# Shaping a minibinder against a bacterial cAMP-binding domain

Target sequence: MLLKNKFLQLPHQIEKLQRGQVIYHQGSKIDKVGFILEGVLKCANYTNSGDEVNPHYFYEGDIFPEYLLLAGESEYIYTLVAEKRSTVILVDFQWFKNVIFSDIEWCQILIGCLAKRGLMAEKWKLCNCYGDLRTKIAYMLLEIYGVSDEDWTELKDNQRIISSKLEVSRTAYNQEMCKLEKENVIERNKSKIKIVNRAKLEAYL

Starting binder sequence: MMSEEEAKRYLRQQVAQAPDEEEAIEVGMRILRQHATLGNLESLLEEFDKAAVARGFDVDDAVDEATDELLQ

Predicted structure:
Amino acid sequence: MLLKNKFLQLPHQIEKLQRGQVIYHQGSKIDKVGFILEGVLKCANYTNSGDEVNPHYFYEGDIFPEYLLLAGESEYIYTLVAEKRSTVILVDFQWFKNVIFSDIEWCQILIGCLAKRGLMAEKWKLCNCYGDLRTKIAYMLLEIYGVSDEDWTELKDNQRIISSKLEVSRTAYNQEMCKLEKENVIERNKSKIKIVNRAKLEAYL
Amino acid sequence: MMSEEEAKRYLRQQVAQAPDEEEAIEVGMRILRQHATLGNLESLLEEFDKAAVARGFDVDDAVDEATDELLQ
């Protein structure tokens, strides 16, 4: 990918992260920009009682924390945790900053990343405006993941991440997916999903 | 028959003692198949994942498979 190659052309280090490893604590100074070669990172916020709230994710191929830096933040506003075993490229912020404003290709890539992030945040917000889990799942499959009724679609998120984004338990999510399968609305094969009856799925919306 | 708290403690102990990730998955899945009910499944899955994370293990795929299997 162009973004990966651009990171590798800068002075960098590569870090391997175990699942659950905290990379940066909330309040830490932002002194590096990262690119995810492999894995998933979570932006975690916690209540005083230790309950996790409003998590956000960075995926393989994503840059982080570009939007904090571009918004003028100097410190992490969340705790950054490896949600899965991960490998990241880290580049010093001062070197990164010098490059992005002198290279139109970098600017174009960053604008694209920000636009995609904003659109996805808006879609998930709309998804969670629906009051009923089946309707949320219908919207998610059709409008967020774009699941096909002609071929299998690989979902990048596992059941834990999806249920967290839908604000339900993993078991509640799985039970509803099983019902849709038994009703011949969808088919599943591990992480792949295919729509069997698109008209019925759309009718829940 | 184990209570929910007994099963959670057993899961925690067995995952903590597993020599590697593969063994942790095997023992965790066995405990889930033997002791999970509709009423305690979510709690047991959370305990399994939490114990695995403490060891640096990733059991998400196994947990998804167990959820699919046990809720069928």

The target is a Bacillota protein annotated as a cAMP-binding domain of CRP or of a regulatory subunit of cAMP-dependent protein kinases. The binder has 72 residues. All structures and binding outcomes here are computed by a model, not measured.

The site includes a basic patch formed by the target's R19, R160 and R170, and a polar helical surface bearing its T171, N174 and Q175. The binder meets it mainly with helix 3, helix 4 and the loop between them. Each trial makes one or two swaps in the best design so far.

## Helix 3

Trial 1 combines L41K and D49N, and the predicted outcome against the starting design is a loss. Binder L41 rests on target T171, while binder D49 forms a salt bridge with target R19. The variant cannot be placed reliably. Adding a positive charge and removing a negative one may suit this basic site poorly, but the two effects cannot be separated.

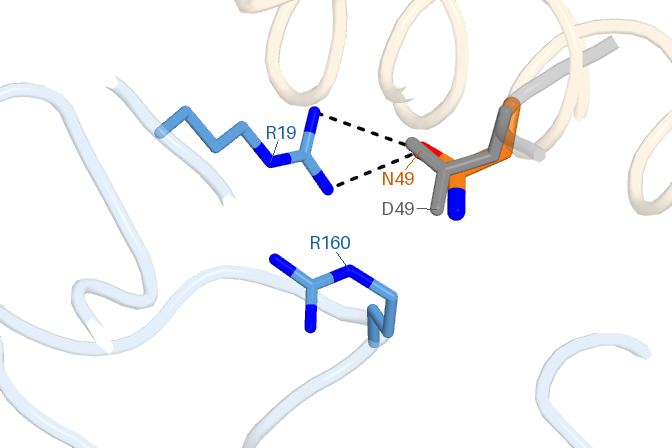
D49N near target R19 and R160, with the old side chain gray, the new one orange and target residues blue. The close-ups each come from a single predicted structure, whose polar contacts are dashed; the text goes by what most predictions agree on, which may be fewer bonds.

With E42V, in trial 2, the model suggests much weaker binding. The glutamate hydrogen bonds to target S169 and T171. Valine's side chain cannot do so, which probably explains why no dependable pose emerges.

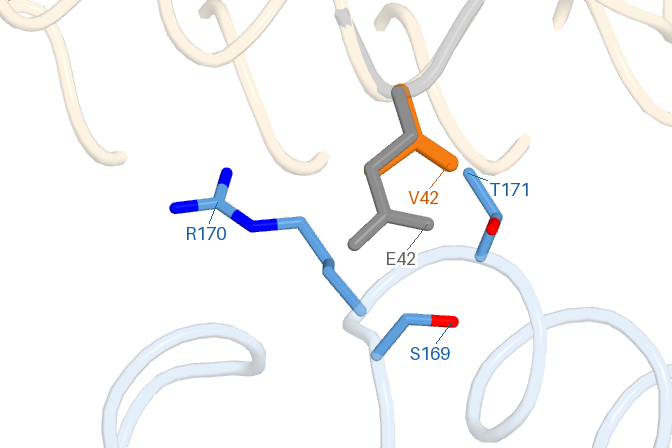
E42V laid onto the earlier design's pose, with target S169, R170 and T171.

Trial 3, L45A, moves predicted binding neither up nor down. The leucine only grazes target T171, and alanine makes no lasting contact. Binder L41 and L71 also leave T171, while L71 reaches target C178 and the backbone of binder F57 bonds to target R19. Position 45 appears peripheral, and the starting design stays in place.

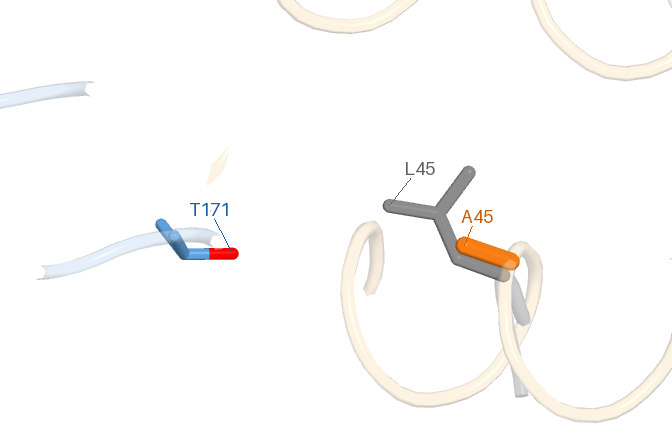
L45A beside target T171.

## Acidic residues across the interface

Trial 4 pairs D64N with Q72M, and computed affinity stands far below that of the best design so far. In helix 4, D64 hydrogen bonds to the backbone of target Q159 and pairs with target R170, whereas the terminal Q72 merely brushes target K182. The variant's placement is uncertain. Lost charge at 64 is a plausible cause, though Q72M may contribute.

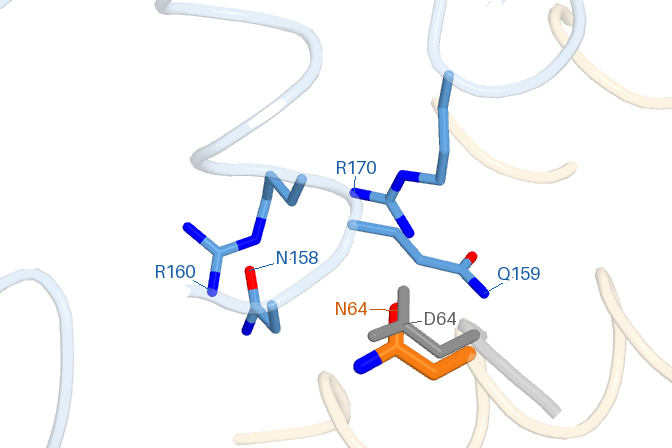
D64N among target N158, Q159, R160 and R170.

Think of trial 5, D58N, as a large downgrade to predicted binding. This loop aspartate lies against target R19, and with asparagine the model finds no convincing arrangement. That one packing contact does not explain so large a change.

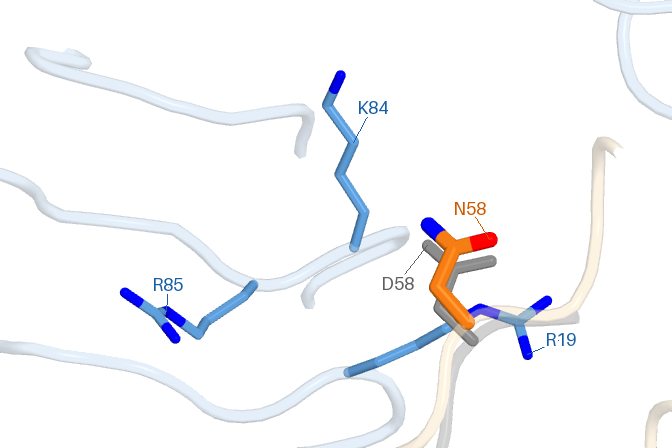
D58N near target R19, K84 and R85.

For D64E, in trial 6, the modelled outcome is a wash. The longer acid keeps the backbone bond to target Q159 and packs against target N158, but gives up target R170. Binder D60 and V63 lose R170 too, while binder D49 switches to it from target R19. The acids seem able to trade partners without net benefit, and D64 is retained.

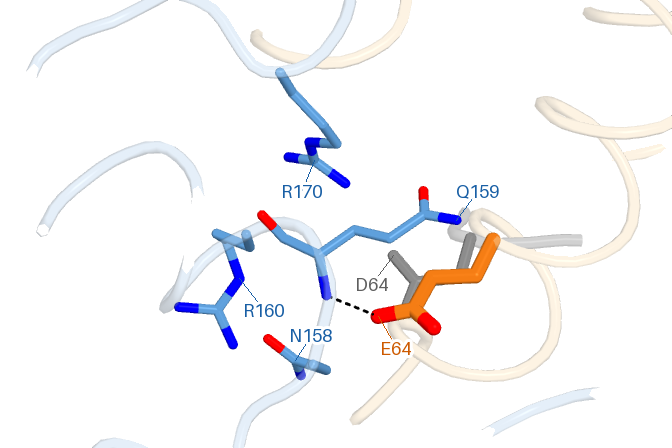
D64E with target N158, Q159, R160 and R170.

The E42Y variant of trial 7 is expected to bind less strongly than the best design so far. No trustworthy pose replaces the one in which glutamate bonds to target S169 and T171. Tyrosine has a hydroxyl, but its bulky, uncharged ring is probably a poor substitute for a carboxylate.

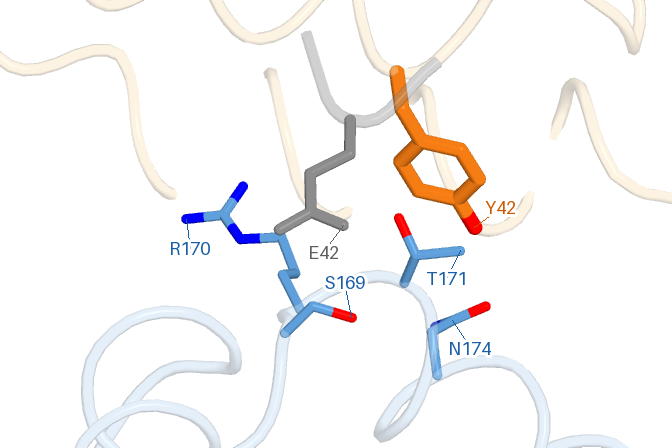
E42Y beside target S169, R170, T171 and N174.

After D58Y, in trial 8, computed binding holds roughly steady. Tyrosine leaves target R19 to pack on target K84 and hydrogen bond to target N158. The binder's F57 backbone picks up R19, while salt bridges from binder E21 to target R85 and binder D60 to target R170 disappear. Charge at 58 is thus dispensable here, perhaps because tyrosine supplies compensating contacts that asparagine cannot. The swap is not kept.

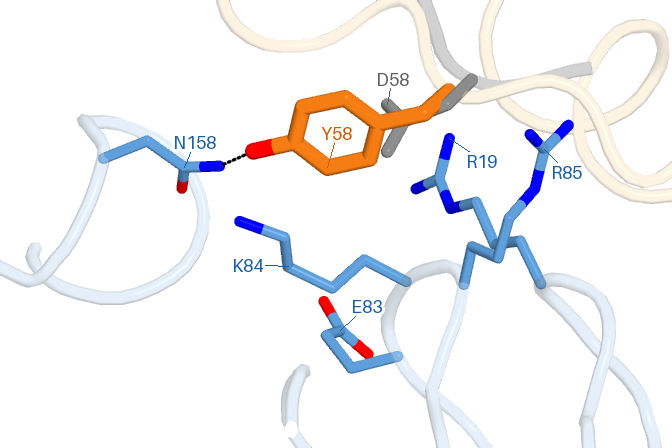
D58Y with target R19, E83, K84, R85 and N158.

Trial 9, D60G, puts predicted affinity below that of the best design so far. From helix 4, D60 forms salt bridges with target R19, R160 and R170 and a hydrogen bond with target N158. Glycine removes that side chain and may also loosen the helix, leaving the pose unresolved.

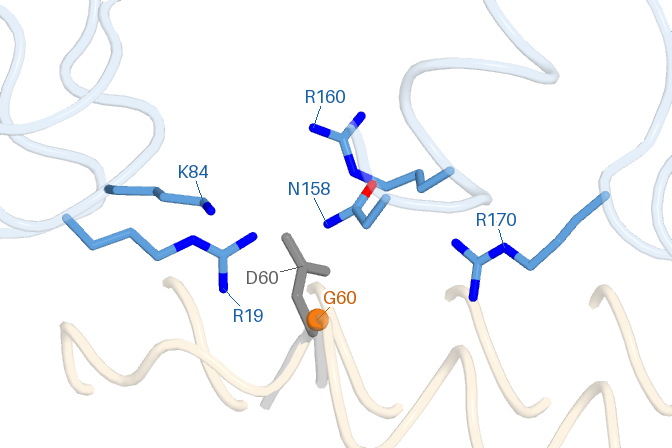
D60G amid target R19, K84, N158, R160 and R170.

## The two helices and their neighboring loops

Trial 10, L38V, counts as neutral for modelled binding. The loop leucine has no persistent target contact, and valine only skims target Q175. This position seems to lie at the margin, and leucine stays.

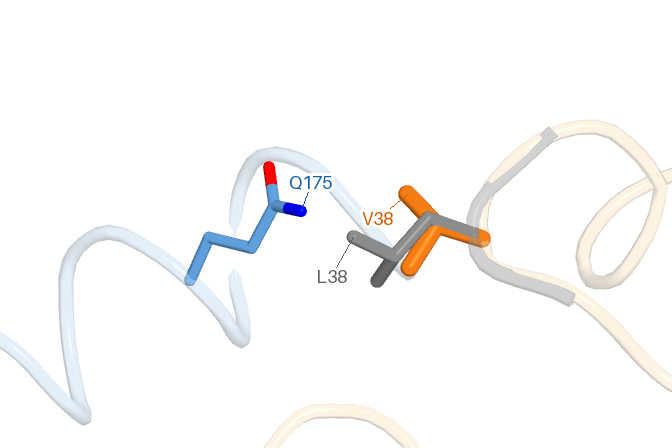
L38V near target Q175.

Trial 11 introduces T67H, and the predicted result is a heavy loss. Threonine in helix 4 packs against target N174, whereas the histidine variant has no reliable placement. A rigid, polar ring may fit this space badly.

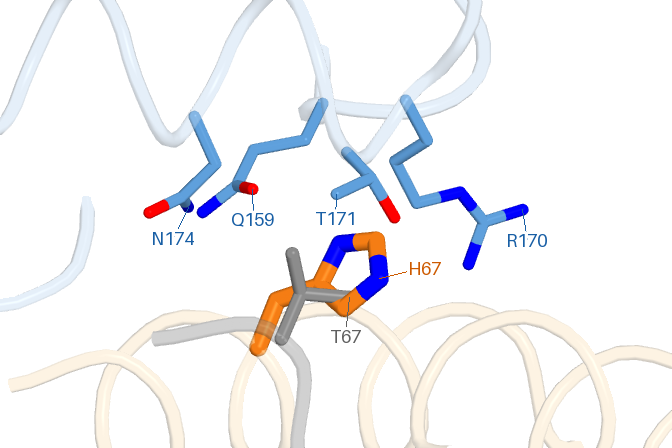
T67H with target Q159, R170, T171 and N174.

Carrying both D49V and D58M, the variant in trial 12 appears in the model to bind far less strongly. Both aspartates contact target R19, D49 by a salt bridge and D58 by packing. With hydrophobic replacements, the pose is uncertain. Stripping acids from around an arginine is a likely cost, but neither swap can be blamed individually.

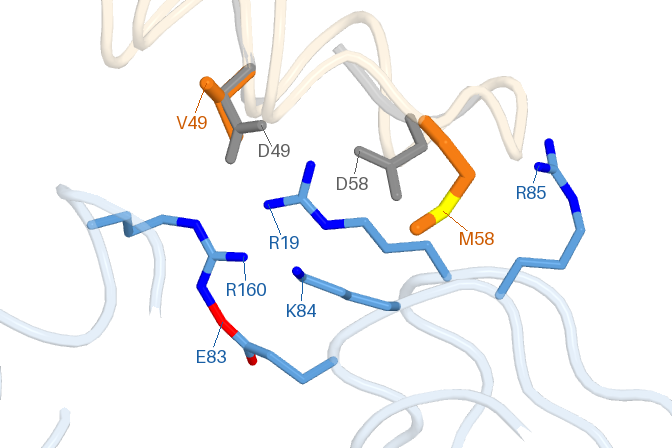
D49V and D58M laid onto the earlier design's pose, with target R19, E83, K84, R85 and R160.

With E42D, in trial 13, predicted binding moves upward. Aspartate preserves the hydrogen bonds to target S169 and T171, adds one to the T171 backbone, and packs on T171 instead of S169. The shorter side chain probably holds its carboxylate where this helix exposes backbone NH groups, a classic setting for aspartate. E42D is carried forward in the new best design so far.

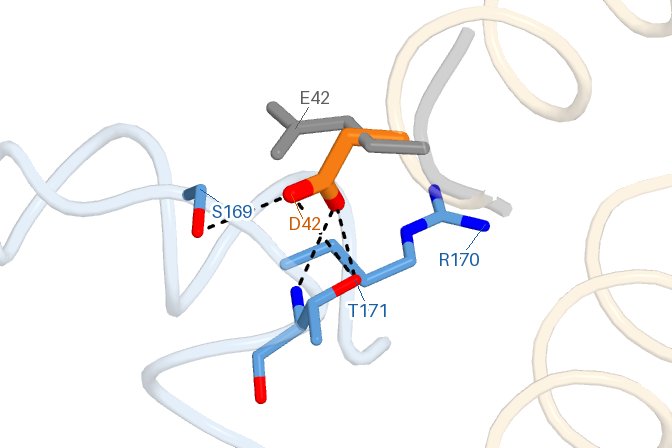
E42D against target S169, R170 and T171.

## Around the target's arginines

Trial 14 makes D60E, and computed affinity falls short of the E42D design's. In that design, D60 pairs with target R19 and R160 and hydrogen bonds to target N158, although it lies near the like-charged target E83. Glutamate avoids E83 and adds a salt bridge to target R170, but loses N158. An extra salt bridge does not guarantee a better prediction.

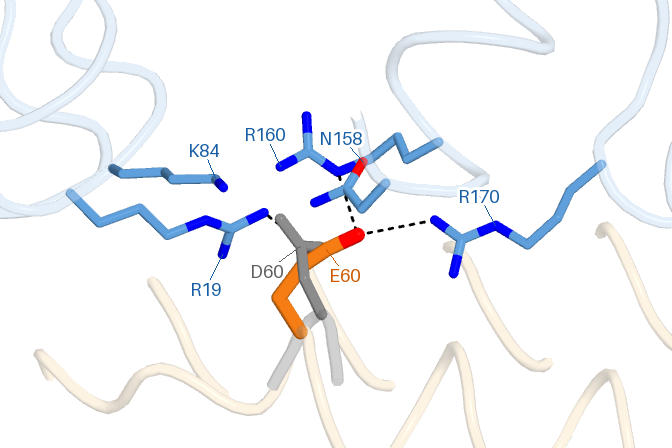
D60E with target R19, K84, N158, R160 and R170.

Together, F57Y and D60E make trial 15 a downgrade to expected binding. Loop residue F57 lightly touches target R19, while tyrosine has no stable contact. This time E60 keeps the salt bridges and the bond to target N158, still near target E83, and binder T67 gains packing on target Q159. Losing N158 therefore cannot explain both D60E results. Aspartate's length may simply fit better, although the effect of F57Y is not isolated.

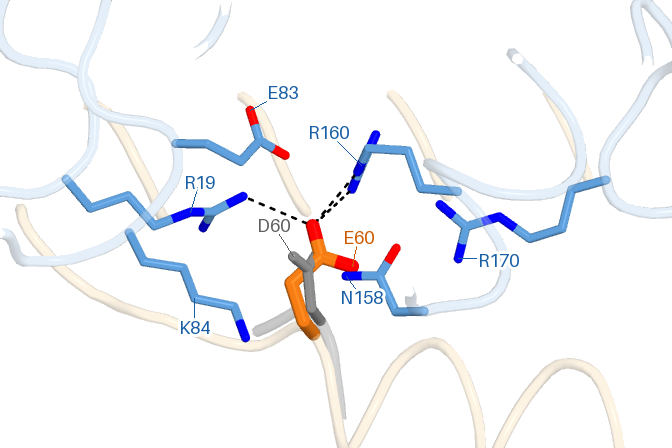
D60E among target R19, E83, K84, N158, R160 and R170.

For trial 16, D42L, the computed outcome is a large loss. Leucine is close to aspartate in size but cannot accept hydrogen bonds from target S169 and T171, and the model settles on no firm pose. Together with valine and tyrosine, it suggests that position 42 needs a carboxylate.

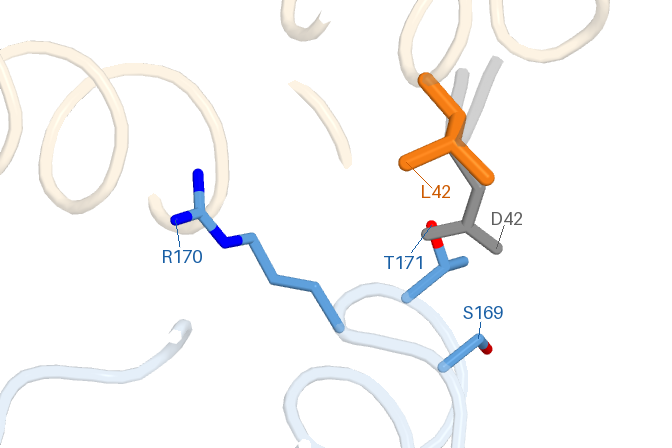
D42L beside target S169, R170 and T171.

## Helix 4 and the loop before it

Trial 17 combines T67L and D68N, and the variant is predicted to bind much more strongly than the best design so far. Leucine keeps threonine's packing on target N174 and extends it to target R170. Asparagine retains aspartate's hydrogen bond to N174 but gives up target Q159 and the salt bridge with target R188. Elsewhere, binder D42 bonds to the R170 backbone, and the binder's F57 backbone bonds to target R19.

Leucine may lie along the arginine's aliphatic stem in a way that histidine cannot, but neither swap is tested alone, so the credit is shared. Both are carried forward.

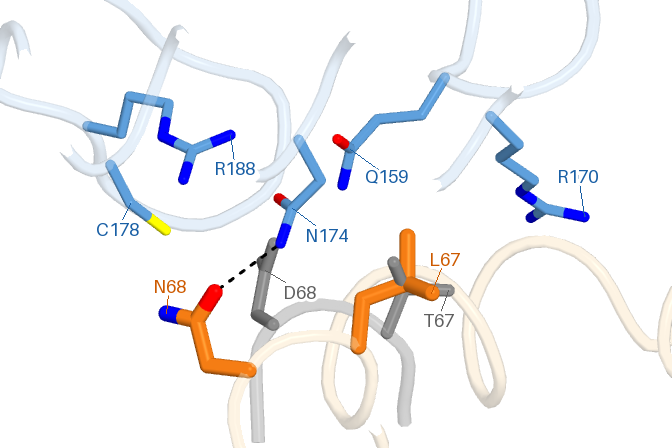
T67L and D68N with target Q159, R170, N174, C178 and R188.

After G56S, in trial 18, modelled binding rises relative to the best design so far. The loop glycine makes only glancing contact with target R19. Serine hydrogen bonds to target Q18 and to the R19 backbone, plausibly fastening the two loops together. The swap is kept.

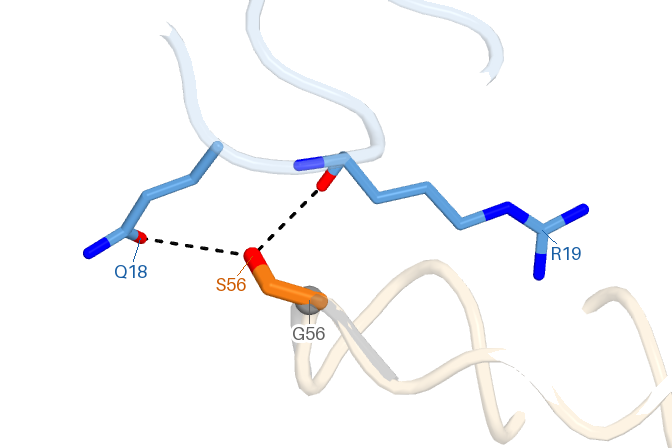
G56S beside target Q18 and R19.

## What the target wants

The best design overall carries E42D, G56S, T67L and D68N. Its modelled interface is confident, and its predicted binding is far better than the starting design's.

Final binder sequence: MMSEEEAKRYLRQQVAQAPDEEEAIEVGMRILRQHATLGNLDSLLEEFDKAAVARSFDVDDAVDEALNELLQ

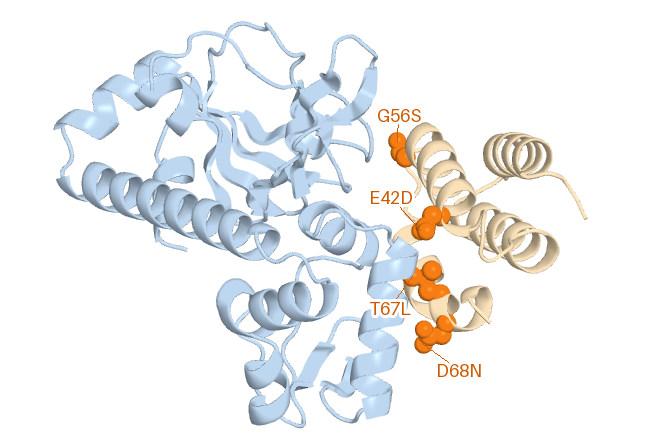
The final complex, with the target pale blue, the binder pale orange and the side chains that differ from the start as orange spheres.

The predictions favor aspartate at binder position 42, bonding to the target's S169–T171 segment, and at 60, among target R19, R160 and R170. They also support keeping acids at binder positions 49 and 64, although these were neutralized only alongside other swaps. Either acid serves at 64.

Around these charges, the model prefers a small hydrogen-bonding serine at binder position 56, and the pairing of L67 and N68 against target R170 and N174. Binder L41, V63 and L71 supply further packing, while positions 38 and 45 tolerate smaller side chains.

The swaps to avoid, on these predictions, are hydrophobic or aromatic residues at 42, glycine or glutamate at 60, histidine at 67, and asparagine at 58, even though tyrosine is tolerated there. Charge suits this site, but the length and placement of each side chain appear to matter as well.